Tuning a nanobody against ribosomal protein bL17

The target is bL17, a protein of the large subunit of the bacterial ribosome. The site bound in the model covers a largely hydrophobic helical surface, the strands beside it and their adjoining loops.

The target sequence is: MKHGKVHRKLNRTAEHRKAMFANMCAALIKHEQIVTTLPKAKELRPIVEKLVTLGKKGGLDKRRQAIAEMRDIEQVKKLFDVLAPRYKDRNGGYTRIIKAGFRYGDNAAMAVIEFVDRDEDAKGRDSGPTQDNSEAEAA

The binder is a nanobody, which starts as: QLQLVESGGGLVQAGGSLRLSCTASGSADVIGWFRQGPGKEREFVAYIEVASGAIYYADSVKGRFTISRDNAKNTLYLQMNSLKSEDTAVYYCAAALEGPYYFLIVWGKGTRVTVSS

Predicted structure:
Amino acid sequence: MKHGKVHRKLNRTAEHRKAMFANMCAALIKHEQIVTTLPKAKELRPIVEKLVTLGKKGGLDKRRQAIAEMRDIEQVKKLFDVLAPRYKDRNGGYTRIIKAGFRYGDNAAMAVIEFVDRDEDAKGRDSGPTQDNSEAEAA
Amino acid sequence: QLQLVESGGGLVQAGGSLRLSCTASGSADVIGWFRQGPGKEREFVAYIEVASGAIYYADSVKGRFTISRDNAKNTLYLQMNSLKSEDTAVYYCAAALEGPYYFLIVWGKGTRVTVSS
Repeated sequence: MKHGKVHRKLNRTAEHRKAMFANMCAALIKHEQIVTTLPKAKELRPIVEKLVTLGKKGGLDKRRQAIAEMRDIEQVKKLFDVLAPRYKDRNGGYTRIIKAGFRYGDNAAMAVIEFVDRDEDAKGRDSGPTQDNSEAEAA
Repeated sequence: QLQLVESGGGLVQAGGSLRLSCTASGSADVIGWFRQGPGKEREFVAYIEVASGAIYYADSVKGRFTISRDNAKNTLYLQMNSLKSEDTAVYYCAAALEGPYYFLIVWGKGTRVTVSS
């Protein structure tokens, strides 16, 4: 007999929000710059910066932890192999939020969130369906 | 991937006019112009929502700048009239692509506009 119907709805809402931020983290890692609402950018920032710190610590258990958070093996590989080395000597503050006005229709506050010292060409290589011969991570 | 190529920048005296062009290699949900003046952060100038045709201008350029689009050529234009020294900037074409929970902005390389007194 099912008893936790309200709990199941709350769990689905938390699961949907977690999936949203996992998708947004993967997008930010892939493109190094995205636009979203200001509240979402502020909530995303500590999540993605924790992931960069995991990448800097390295090791298989940290890589598995990042995969569990992001659910995107390709972007975890970029996180560990490209981003973590880039920020090896920086202690936090890996991202920047820039206010970007308000959205038409609902007047939502908008923001650009991006990596500091971002690769401005990342969108050309990691933005679409094309991959640069990336391989699955060896276990 | 979507590429944006700007042209039409140059040197012009205050009160003068310039027309910028941006040719896109594909489609986008929103297309428009941003600019970055010396020592300033990049700021919004104008955009068009492609599906609806809705047009928006920053307050600083209303009445002086006109944005338009040629659908057949996939080209965006910015007619800049009554130029002021404050309009001196690198002007960037930008296109927004809607994702599931975010927008992706694609930028052109920019075209420099210098307004001299």

Residues are numbered sequentially along each chain, not by an antibody scheme. All structures and binding changes here are predictions of a computational model, not observations. Each mutant is built from and compared with the best design so far, called the parent.

1. What does Y101R do? The binder's Y101 lies against target M20, N23 and M24, and its backbone hydrogen-bonds to target T36. The mutant is disfavored by the calculation. It has no reliable pose, but a charged side chain probably suits the two methionines less well than an aromatic ring.

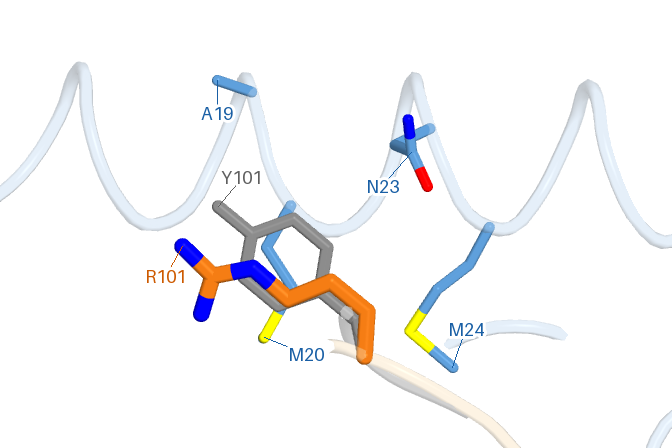
Y101R, with the old side chain in gray, the new one in orange and target A19, M20, N23 and M24 in blue. Throughout, dashed lines are the polar contacts of just the one model drawn; a bond that most other predictions lack is treated as absent in the text.

2. How does Y102N fare, replacing a ring that rests on target A27 and I34? It ranks far lower. The model cannot place it with confidence, and a small, polar asparagine is plausibly poor cover for these nonpolar residues.

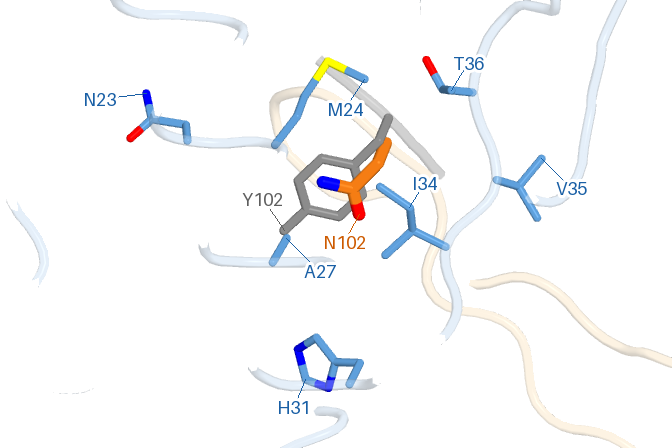
Y102N among target residues including M24, A27 and I34.

3. What about Y101W+L104D? The binder's Y101 sits on target M20, N23 and M24, and its L104 on target H31. The pair underperforms in silico. With no dependable pose, the cause could be the bulkier ring, the new charge or both.

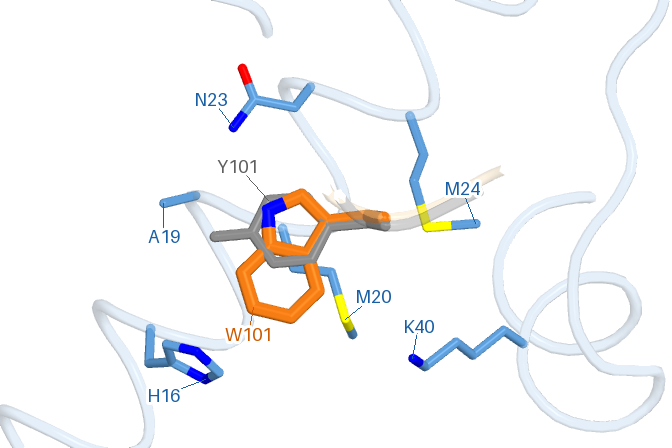
Y101W near target H16, M20, N23 and M24.

4. How does E49L+L104F compare, given that E49 only grazes target Y104 and L104 leans on target H31? The predicted effect is negative. The pose is uncertain. Phenylalanine may fit poorly beside the histidine, but the two mutations cannot be judged separately.

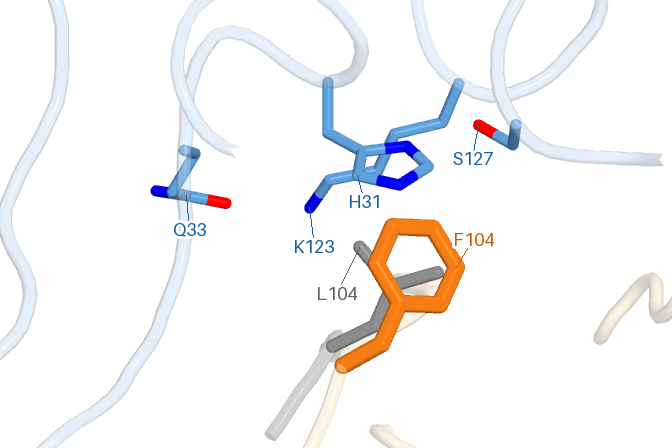
L104F, laid onto the parent's pose, with target H31, Q33, K123 and S127.

5. What happens with E49W alone, at that same glancing contact with target Y104? The mutant ranks higher and becomes the parent. W49 packs against target R103 and Y104, whose long side chain and ring likely suit a broad indole. The pose also shifts: binder Y47 hydrogen-bonds to the backbone of target F102, binder S52 meets target Y104, and binder R42 approaches the like charge of target R118.

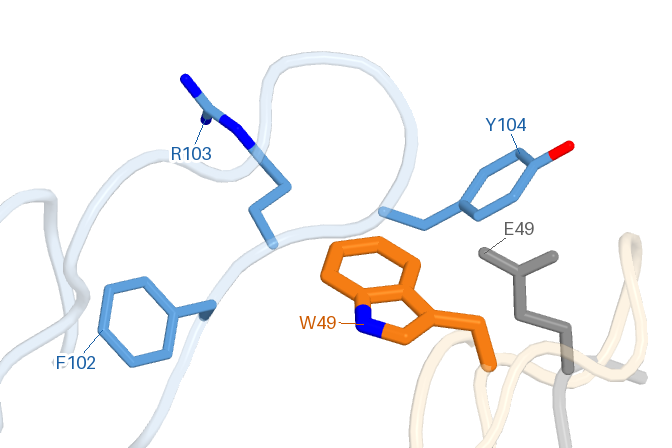
E49W beside target F102, R103 and Y104.

6. Does G99R+P100R matter, when neither original residue keeps a steady contact with the target? The pair is favored by the calculation and is carried forward. Neither arginine makes a steady contact either, and binder Y101 loses its backbone hydrogen bond to target T36, so the contacts do not explain the gain.

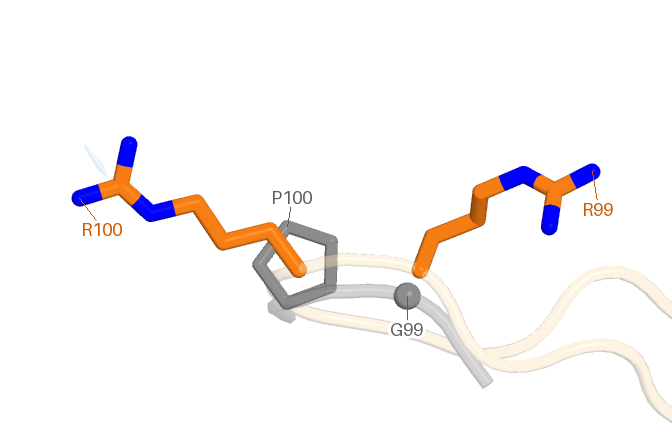
G99R+P100R, with no target residue close enough to draw.

7. What comes of I105T? The isoleucine covers target Q33 and V35, and its backbone bonds to target K123. The mutation is expected to hurt. Threonine keeps the V35 contact and hydrogen-bonds to Q33, but the K123 bond disappears. The new polar contact apparently fails to replace the fit of the larger isoleucine.

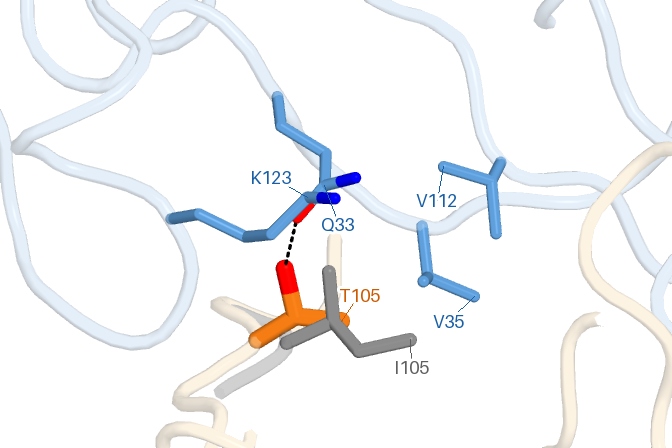
I105T with target Q33, V35, V112 and K123.

8. And S52M+I105Q? In this parent, S52 just brushes target Y104, while I105 contacts target Q33, V35 and K123. The mutant ranks about level, so the parent stays. M52 packs against Y104, Q105 retains only V35, and binder W49 gains a hydrogen bond to the backbone of target F102. Gains and losses may cancel.

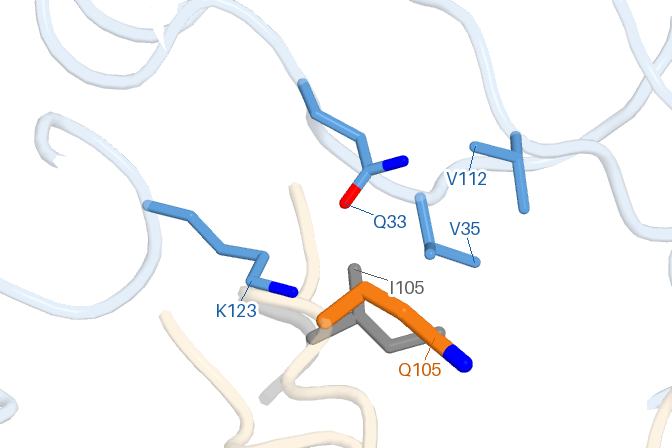
I105Q with target Q33, V35, V112 and K123.

9. What does Y102K do where the tyrosine meets target A27 and I34? It is strongly disfavored by the calculation. No trustworthy pose emerges, and the likely problem is the cost of burying a charge on a hydrophobic patch.

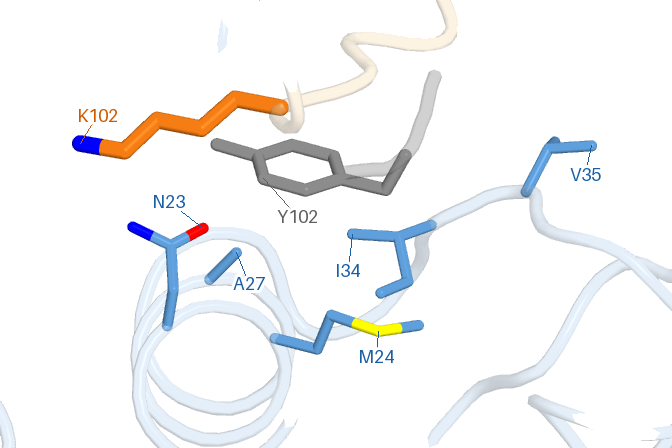
Y102K, laid onto the parent's pose, near target M24, A27 and I34.

10. How does W49Y behave, exchanging the ring that lies on target R103 and Y104? The predicted effect is neutral, and tryptophan stays. Tyrosine keeps both contacts and hydrogen-bonds to the backbone of target F102, suggesting that either aromatic residue can serve.

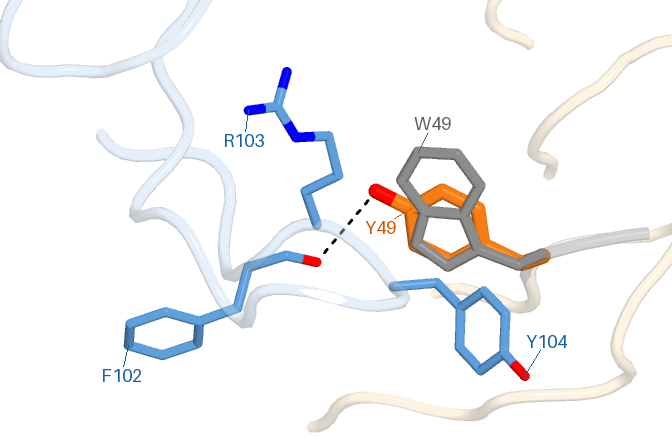
W49Y beside target F102, R103 and Y104.

11. What follows from S52Y+Y102I, which alters a light touch on target Y104 and the packing on target A27 and I34? The mutant roughly matches the parent in silico and is not kept. Y52 rests on target Y104, and I102 on target M24 and I34. Isoleucine may be an adequate hydrophobic substitute, or Y52 may offset a loss.

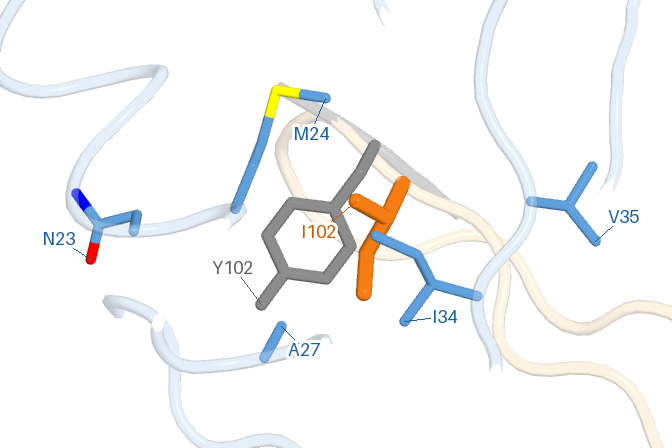
Y102I near target M24, A27 and I34.

12. Where does Y101V+L104N land? The tyrosine spans target M20, N23 and M24, and the leucine touches target H31. The mutant ranks lower. Valine reaches both methionines but loses N23, while asparagine still meets H31. Reduced nonpolar surface at either position could be responsible.

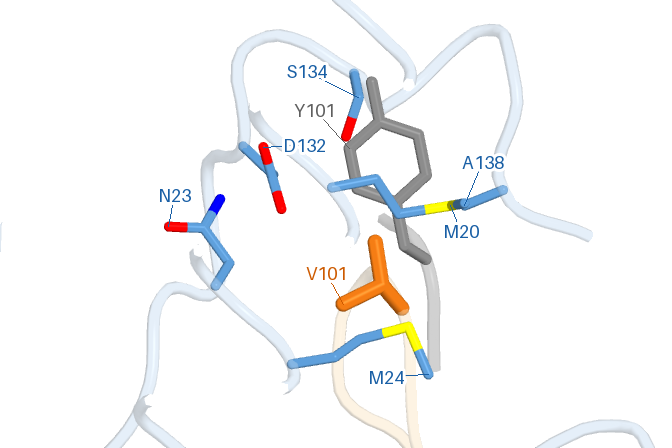
Y101V with target residues including M20, N23 and M24.

13. What about Y102T, again replacing the ring on target A27 and I34? It underperforms in silico. Threonine touches target M24 and I34, just as isoleucine does, but it is smaller and more polar, and probably covers the patch less well than tyrosine.

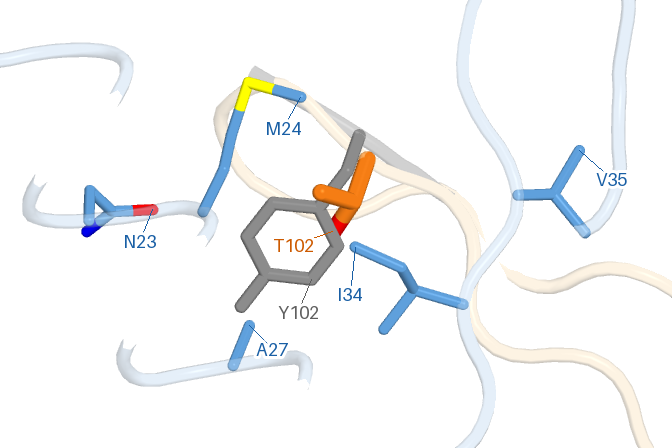
Y102T near target M24, A27 and I34.

14. What is the effect of L104P, at the leucine resting on target H31? The predicted effect is strongly negative. The model finds no convincing pose. Proline restricts the backbone and removes its amide hydrogen, which could disturb the neighboring bond between binder F103 and target V35.

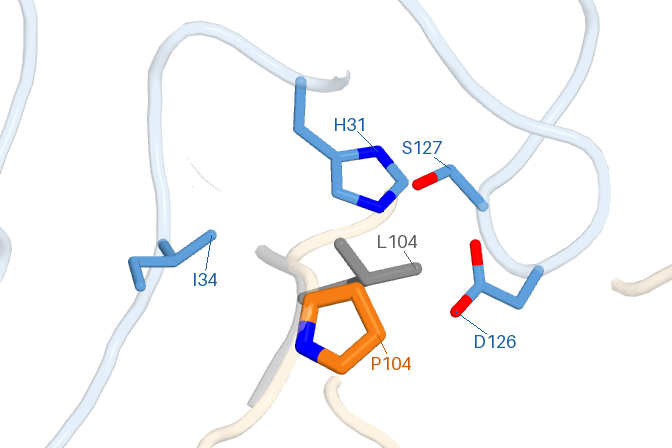
L104P with target H31, I34, D126 and S127.

15. How does F103A turn out? The binder's F103 pairs backbone to backbone with target V35 and lays its ring on target M110. The calculation shows no clear preference, so the parent stays. Alanine loses the M110 contact but keeps the hydrogen bond, suggesting that the main chain matters more here than the ring.

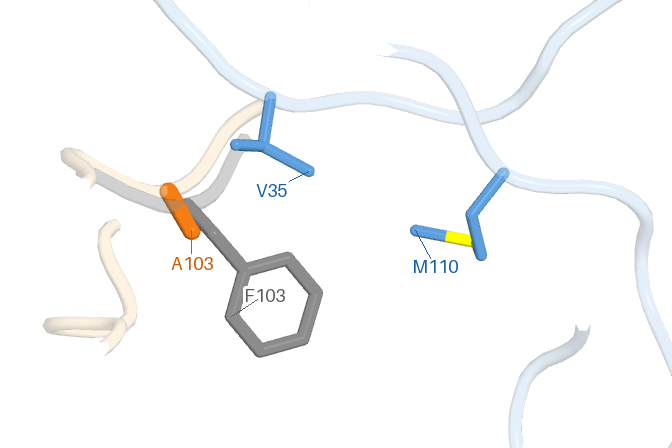
F103A with target V35 and M110.

16. What does I105W bring, where isoleucine lies on target Q33 and V35 and bonds through its backbone to target K123? It is expected to hurt badly. Tryptophan keeps V35 and K123 but loses Q33, while binder Y47 and Y56 gain packing on target F102 and R103, respectively. The ring may be too bulky, although the contacts alone do not explain so large a drop.

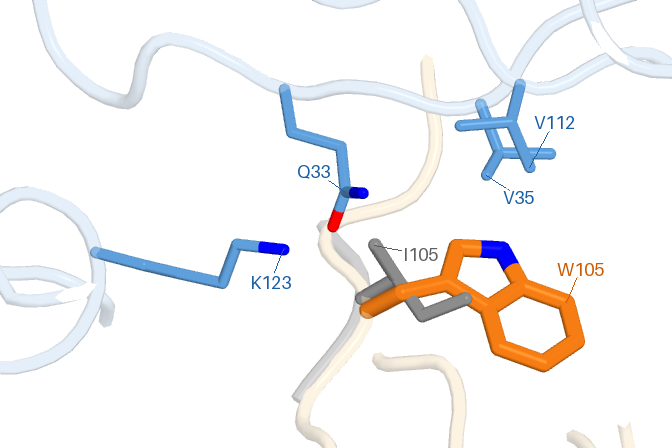
I105W with target Q33, V35, V112 and K123.

17. Does S52P+I55K change things, with S52 skimming target Y104 and I55 making no steady contact? It ranks about the same and is set aside. Proline settles against Y104 and lysine finds no lasting partner, so both positions appear tolerant.

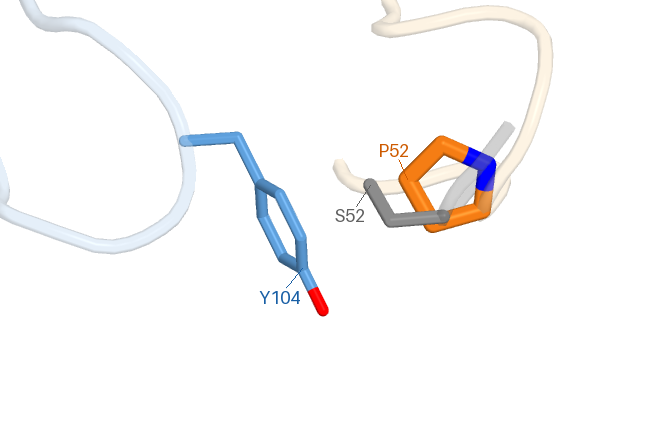
S52P beside target Y104.

18. What happens with Y47L, which replaces a tyrosine hydrogen-bonded to the backbone of target A100 and F102? It outperforms the parent in silico by a wide margin and is kept. Leucine only lightly touches target A100, G101 and F102, but binder W49 now hydrogen-bonds to the backbone of target F102, and binder Y101 to target H16. The smaller side chain may let the rest of the interface settle more favorably.

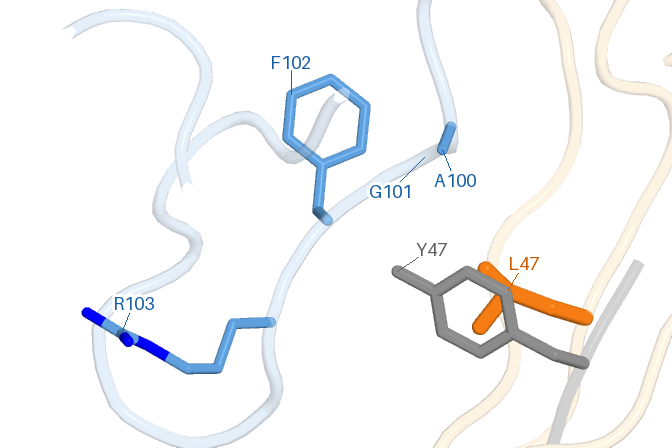
Y47L with target A100, G101, F102 and R103.

The best design overall carries Y47L+E49W+G99R+P100R. It ranks far higher than the start, and its interface is predicted with confidence.

Its sequence is: QLQLVESGGGLVQAGGSLRLSCTASGSADVIGWFRQGPGKEREFVALIWVASGAIYYADSVKGRFTISRDNAKNTLYLQMNSLKSEDTAVYYCAAALERRYYFLIVWGKGTRVTVSS

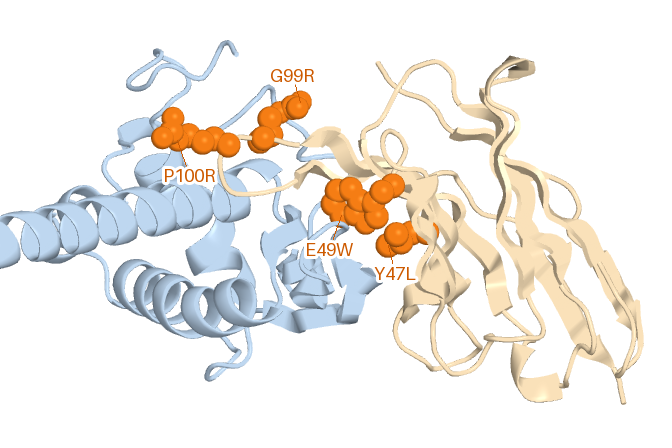
The final complex, with the target in pale blue, the binder in pale orange and the side chains that differ from the start as orange spheres.

So what does bL17 want from a binder? The predictions favor hydrophobic coverage of two areas. In the first, binder Y101 lays an aromatic ring on target M20, N23 and M24, and position 102 supplies a sizeable hydrophobic side chain near target A27 and I34. Binder position 103 seems to contribute mainly its backbone bond to target V35. Medium-sized aliphatic residues suit the next two positions, with binder L104 on target H31 and binder I105 on target Q33 and V35.

The second area runs from target A100 to Y104. Here the predictions favor tryptophan or tyrosine at binder position 49, and leucine over tyrosine at 47. Binder F34, F44 and Y56 also cover this stretch in the final model, though no mutant tests them. The arginine pair at binder positions 99 and 100 is favored for reasons the contacts leave open.

The calculation argues against a positive charge at binder position 101 or 102, small polar residues at 102, proline at 104, and threonine or tryptophan at 105. It also cautions against judging a side chain by its own hydrogen bonds, since a mutant can gain one and rank lower, or give some up and rank far higher.